# Side chain by side chain: a minibinder for Imm1

The target was the immunity protein Imm1 from Pseudonocardiaceae.

Target sequence: MSFTAVWPINDPDDTEAADELTVESPDDVDALLSRLAEPGAGPAVIEHQERPLMDDTEGLLGEPGQTKIPDHDVAAAIHDGYGYLTYADPDHDYSTLAGEAASPEYRSDYVDYPAGAGVSVETLALALKDFLTTAQRPTCVEWQTA

Starting binder sequence: RARLEKLRDYLIQLKPYASPSDAADFQHVIDRINERVDSLSEEELANAIRAVKSLIAEYFRRR

Backbone model:
């Protein structure tokens, strides 16, 4: 079981800065979160390698029916000491974590997390370890419709 | 629809810095979003968002 994570490094001097990690073990989850906590890291786009691909039915990527895309929409971030996670798949509408009331809103260029959606980094790690193992929406955390 | 529009705006932001090939791909997606966003169902919006996020992820990987 593995998932990939890719994210930009927001560096005004290098607009092409980005990073990537393939997560194959619980220790790799901890490593990912350490990397996402570094200054300038944007939310990671996560793709689980055991989930099926689906057709690009809207033809956004060029040839309709010729391009395969992930069947899920997962993004994780660390911001201001909090962990954030969004999730969607065919069985779950787009959702964000129901987190701590003190956690701030985080608005990135491509993903937004509402105020109150942040959890401890340790809790986010547990959620991502569950996702790694099951390829399903984590059940060890609480969700709210985003 | 707001999420798809946010992704479109991100592609617009990225386009000046992308290779000619990537910029053309981004423009195609921008145009398709502008044509379709008001007519897509919730399921179609979710599929479109997954497609655009997949494109963005591939762009990040090619760095």

Every structure and binding change here came from a computational prediction of each variant's interface, not from measurement.

## 1. I56L

We began in the binder's third helix with I56L, replacing an isoleucine that had no consistent contact with the target. The substitution was predicted to be harmless but no improvement, so the starting design remained the incumbent, our best so far. The leucine only grazed target Y110, probably too lightly to matter.

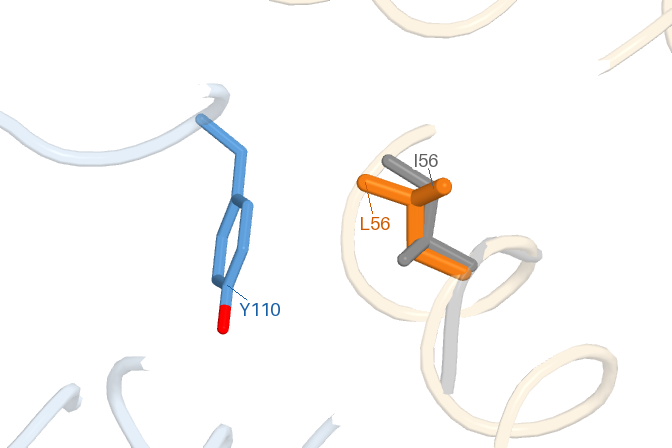
I56L beside target Y110, with the old side chain in gray, the new one in orange and the target in blue. Only one of the repeated predictions is pictured each time, with dashes for its possible hydrogen bonds; the discussion ignores those that don't recur across predictions.

## 2. H28R/E44Q

Next came H28R/E44Q. Binder H28, in helix 2, brushed target G59 and L60, while E44, in helix 3, rested against the similarly charged target E58.

Predicted binding hardly moved, and the incumbent stayed. R28 found no lasting partner, and Q44 still lay against target E58. Removing the repulsion may have been offset by the loss of binder R36's salt bridge to that same glutamate.

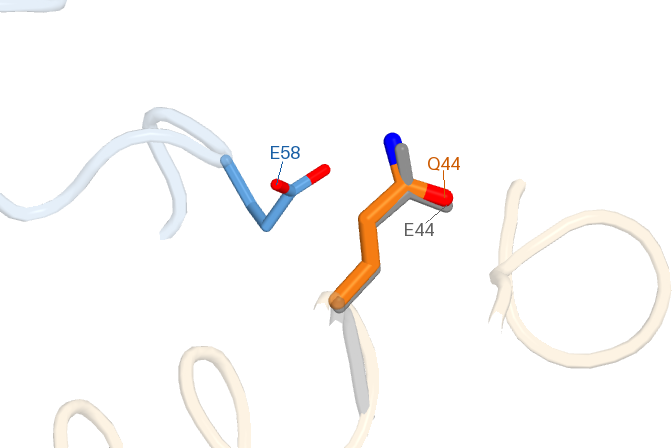
E44Q beside target E58.

## 3. V29A

V29A shortened a helix 2 side chain that lightly touched target L60 and L61. This was expected to help, and the variant became the incumbent.

The alanine itself only skimmed L60, but elsewhere binder H28 and R50 gained hydrogen bonds to the backbones of target G59 and D71, and binder L40 settled against target E58. Perhaps the smaller residue let the helices seat more comfortably.

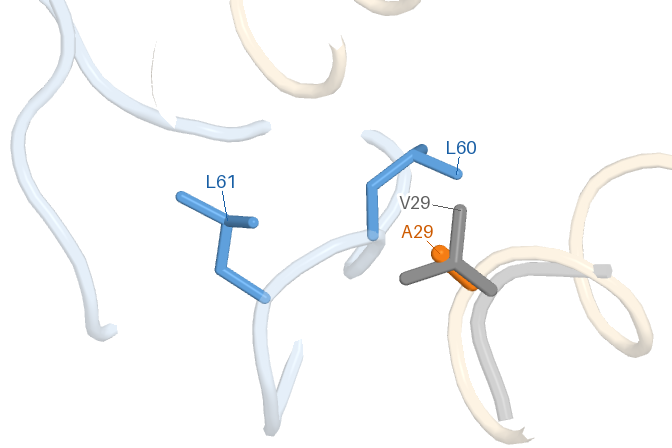
V29A with target L60 and L61.

## 4. Y17Q/R36Y

Y17Q/R36Y changed two helices at once. Binder Y17, in helix 1, had leaned on target T15, and R36, in helix 2, had formed a salt bridge with target E58.

The pair was predicted to impair binding and was dropped. Q17 hydrogen-bonded to T15, while Y36 lay against E58 and bonded to its backbone. Losing the charge pair may have contributed, but binder N47 also lost hydrogen bonds to the target backbone, and neither substitution was tested alone.

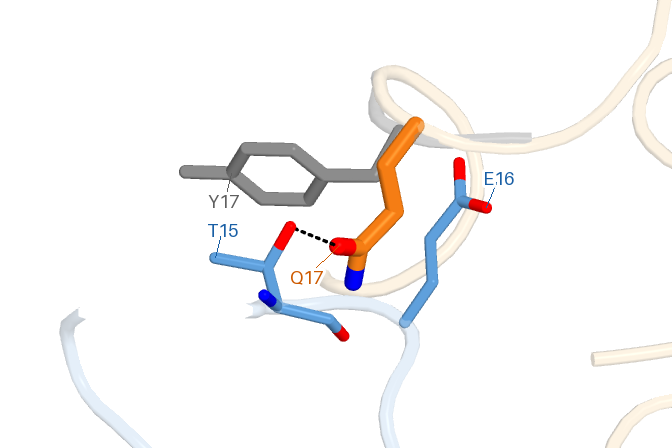
Y17Q with target T15 and E16.

## 5. A29M/R32G

Both substitutions in A29M/R32G fell in helix 2, where A29 skimmed target L60 and R32 hydrogen-bonded to the backbone of target E58. Together they were expected to hurt badly, and neither was kept.

M29 filled in against target L60 and L61, but G32 merely brushed L60. Glycine has no side chain to replace the arginine's bond and tends to loosen helices, which could have outweighed the added packing.

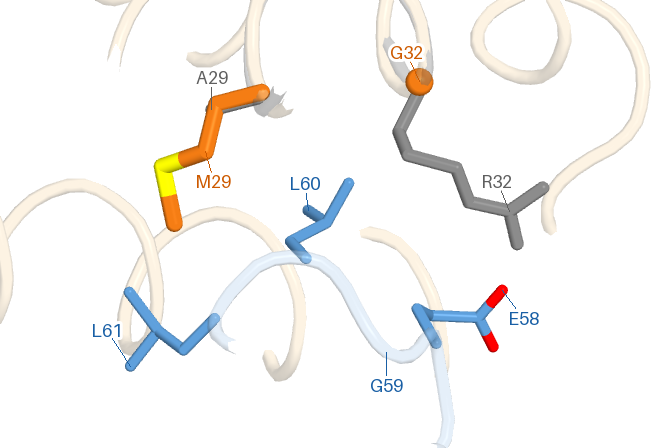
R32G and A29M along target E58, G59, L60 and L61.

## 6. I49A/A57R

In helix 3, I49A/A57R replaced an isoleucine that just reached target D73 and an alanine that sat against target V45. The combination was predicted to be harmful, leaving the incumbent in place.

Yet look at what R57 acquired: hydrogen bonds to target T4 and the V45 backbone, packing against V6, and a salt bridge with E47. A49 still grazed D73. Although binder R50 lost its bond to target D71, the contacts did not readily explain the result. A busier interface need not be a better one.

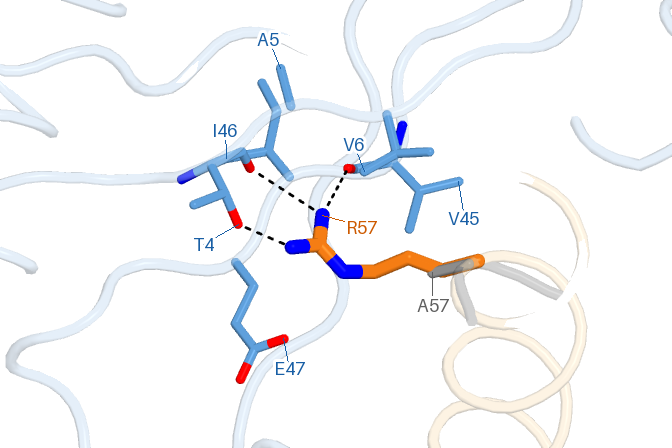
A57R among target T4, V6, V45 and E47.

## 7. K53M/S54H

K53M/S54H altered two neighbors in helix 3. K53 had lain against target V45 and formed a salt bridge with D73, while S54 had scarcely reached target I69 and P70.

This step was predicted to improve binding, and both substitutions were carried forward. M53 kept the V45 contact without the salt bridge, and H54 rested on P70 and hydrogen-bonded to target E47. Histidine offers both a flat ring and polar nitrogens, which plausibly suited this mixed surface, though this step alone could not divide the credit.

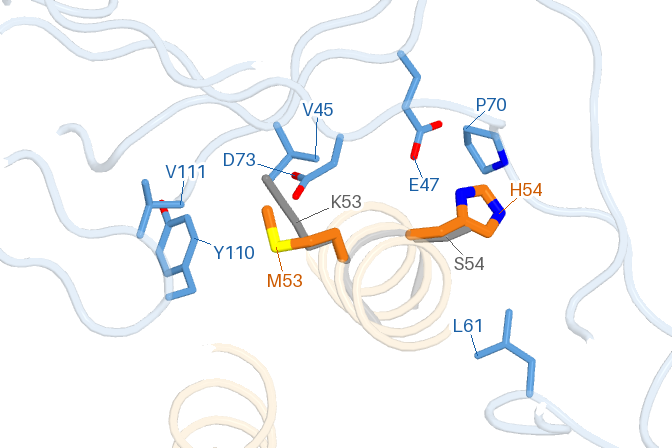
K53M and S54H with target residues including V45, E47, P70 and D73.

## 8. R32N/A51Y

With R32N/A51Y, the binder exchanged the arginine bonded to target E58's backbone and a helix 3 alanine nestled against target L60 and I69. Binding was predicted to be severely impaired, so the incumbent stood.

N32 bonded to the L60 backbone instead, and Y51 met target L61, T67 and I69. Binder H28 lost its bond to target G59, and binder R36 its salt bridge. A bulky ring in an alanine's space may have displaced the target loop, though the shorter residue at 32 could also have been responsible.

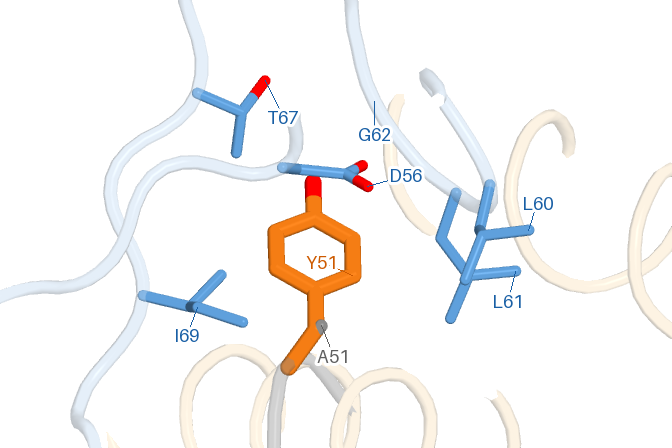
A51Y with target residues including L60, L61, T67 and I69.

## 9. H28R/H54S

H28R/H54S removed two histidines. By now binder H28 hydrogen-bonded to the backbones of target G59 and G62 and lay against L60 and G62, while binder H54 engaged target E47 and P70.

The pair was expected to hurt greatly and was set aside. R28 held on only to G62, and S54 lost the E47 bond and hardly reached P70. The likely cost was a thinning of two separate patches at once.

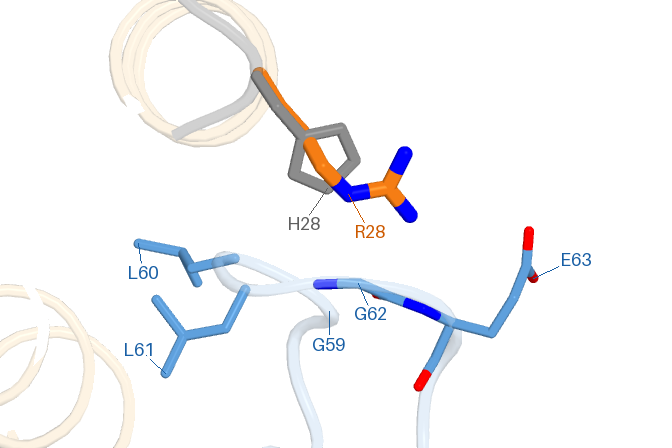
H28R beside the target loop from G59 to E63.

## 10. R32H/V52P

Then came R32H/V52P. Binder R32 had its bond to the target E58 backbone, and V52, in helix 3, pressed against target L60. This variant was predicted to be very harmful and went no further.

H32 lay on L60 without the arginine's bond, and P52 made only glancing contact there. Proline lacks the backbone NH that a helix relies on, so distortion of helix 3 was a reasonable suspect, alongside the loss of R32.

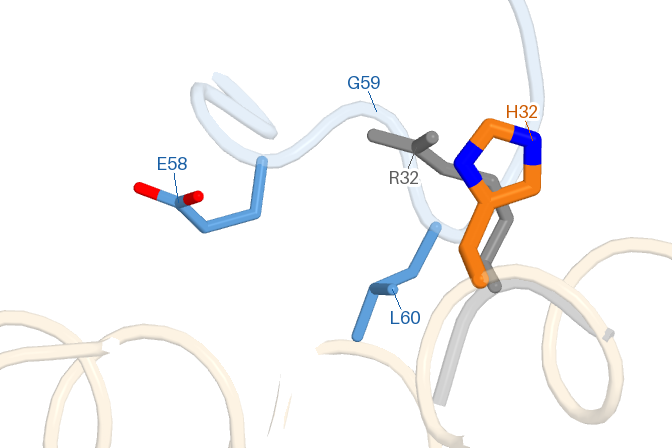
R32H with target E58, G59 and L60.

## 11. R32E/R36E

R32E/R36E reversed the charges of the two helix 2 arginines that held target E58, one by its backbone and one by a salt bridge. The reversal was expected to hurt, and the arginines stayed.

E32 only brushed the target loop, while E36 put a negative charge close to E58. Repulsion in place of attraction offered a natural explanation.

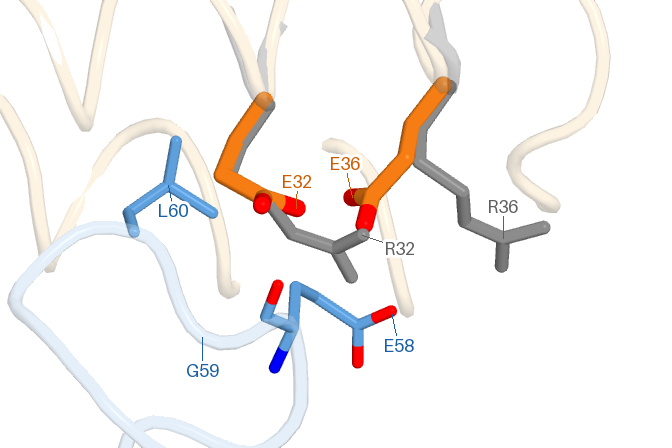
R32E and R36E with target E58, G59 and L60.

## 12. A29Y/M53L

A29Y/M53L revisited binder A29, in light contact with target L60, and binder M53, which rested on target V45. The prediction was a large impairment of binding, so the incumbent was retained.

Y29 met target L61, and L53 lay against the charged D73 instead of V45. Binder H28 and N47 lost hydrogen bonds to the target backbone. Crowding at position 29 would fit both this step and step 5, but each included a second substitution.

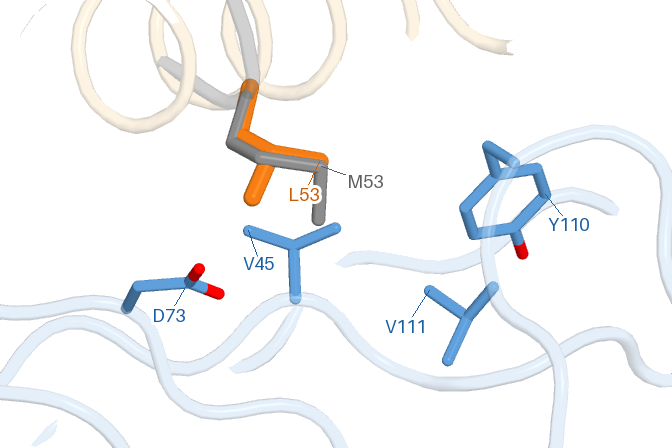
M53L with target V45, D73, Y110 and V111.

## 13. H28R

Here H28R came alone, replacing the histidine bonded to the backbones of target G59 and G62. It was predicted to impair binding and was not adopted. The arginine touched G62 but made neither bond.

Why had it seemed harmless in step 2? There the histidine had hardly engaged the loop, so there was probably less to lose. The milder setback here than in step 9 also suggested that binder H54 mattered in its own right.

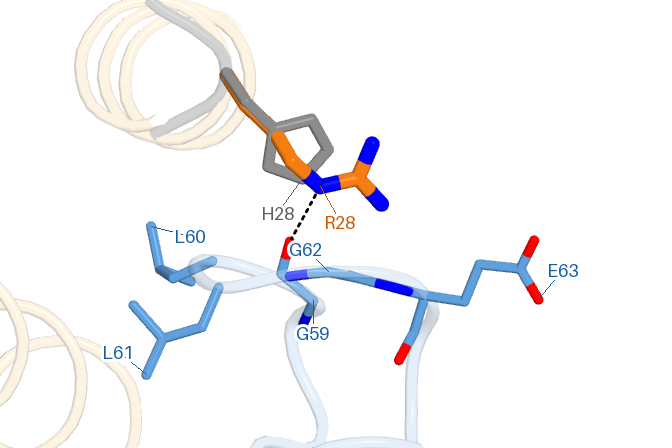
H28R with target G59, L60, L61, G62 and E63.

## 14. Y17H

Y17H swapped rings in helix 1, where the tyrosine now only skirted target T15 and E16. It was expected neither to help nor to hurt, and the incumbent kept Y17. The histidine made just a faint contact with E16, consistent with a peripheral position that contributed little.

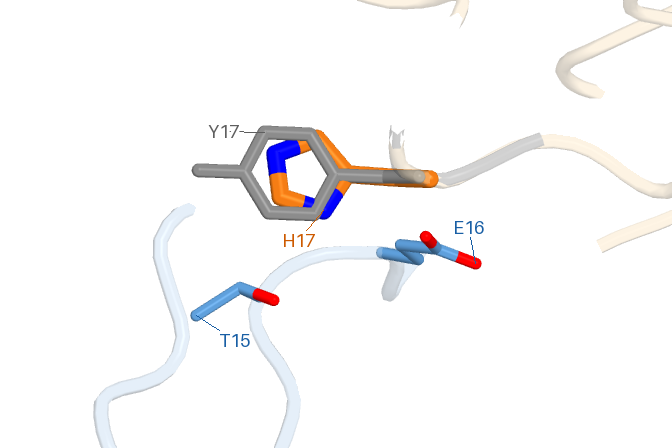
Y17H near target T15 and E16.

## 15. R50K/I56L

R50K/I56L made two conservative substitutions in helix 3. R50 had contacted target D71, H72 and D89, bonding to the D89 backbone, while I56 grazed target Y110.

The pair was predicted to be helpful and gave us a new incumbent. K50 stayed against D71 and H72 and bonded to the D71 backbone, while L56 now packed against Y110. Since I56L alone had made no difference in step 1, the gain might have come from the lysine, or from a leucine better placed in this altered background.

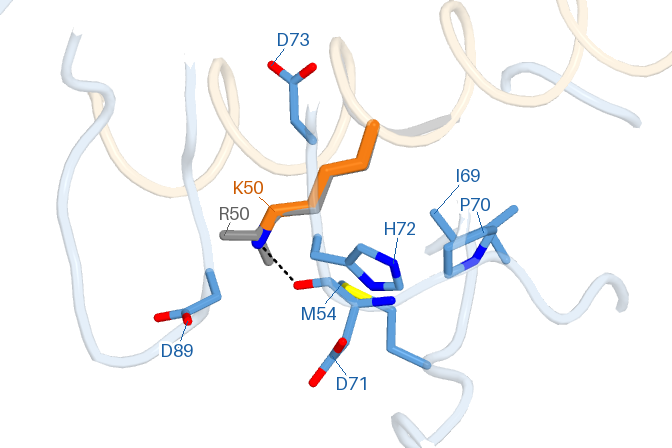
R50K with target residues including D71, H72 and D89.

## 16. R32Y

R32Y replaced an arginine that, in this incumbent, held target E58 through both a backbone hydrogen bond and a salt bridge. The substitution was expected to hurt substantially and was discarded.

Y32 still hydrogen-bonded to E58 and lay against it and L60, but the salt bridge was gone, and binder H28 and I33 lost contacts with target G62 and L60, respectively. This single substitution suggested that arginine's reach and charge were hard to replace, in keeping with every other variant at 32.

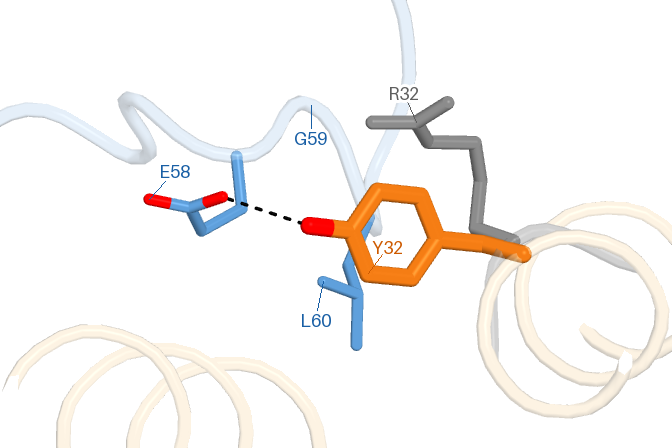
R32Y beside target E58, G59 and L60.

## 17. I33V/L40K

I33V/L40K changed a helix 2 isoleucine lying on target L60 and a leucine in the following loop that touched target E58. The two were predicted to be harmful together, and the incumbent held.

V33 scarcely reached L60. K40 formed a salt bridge with E58, but binder R32 and R36 both lost theirs. The lysine may simply have competed for an occupied partner, while the shorter valine gave up packing.

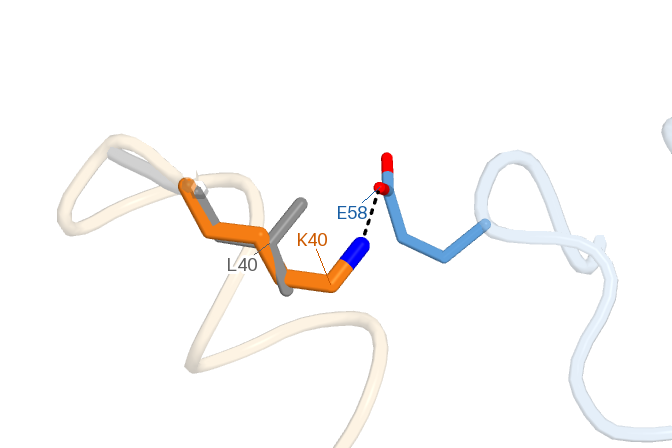
L40K beside target E58.

## What Imm1 asked of a binder

The best design overall came from step 15. It carried V29A/R50K/K53M/S54H/I56L, had a confidently modelled interface, and was predicted to bind far better than the start.

Final binder sequence: RARLEKLRDYLIQLKPYASPSDAADFQHAIDRINERVDSLSEEELANAIKAVMHLLAEYFRRR

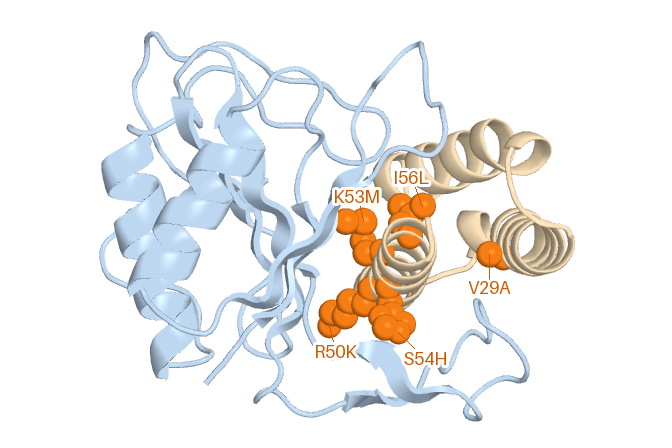
The final complex, with the target in pale blue, the binder in pale orange and side chains that differ from the start as orange spheres.

Above all, the predictions favored a close fit to the target loop from E58 to G62. That meant binder arginines at 32 and 36 for target E58, histidine at 28 for the loop backbone, and nonpolar I33 and V52 against target L60. Small residues suited the nearby positions: alanine at 29 and, less certainly, at 51.

Along helix 3, they favored methionine at 53 with histidine at 54, facing target V45, E47 and P70, and lysine at 50 with leucine at 56, facing target D71 and Y110. Binder K6, L7, Y10 and F60 also surrounded target Y110, while binder R3 and R61 paired with target D73 and E20, although none of these positions was varied.

The predictions disfavored every variant that replaced R32, as well as those with acids at 32 and 36, bulk at 29, 51 or 57, or glycine or proline within a helix. Most of those warnings came from paired substitutions, so individual blame remained uncertain. Still, the pattern was useful: a new contact often brought no predicted benefit when established ones were lost along the way.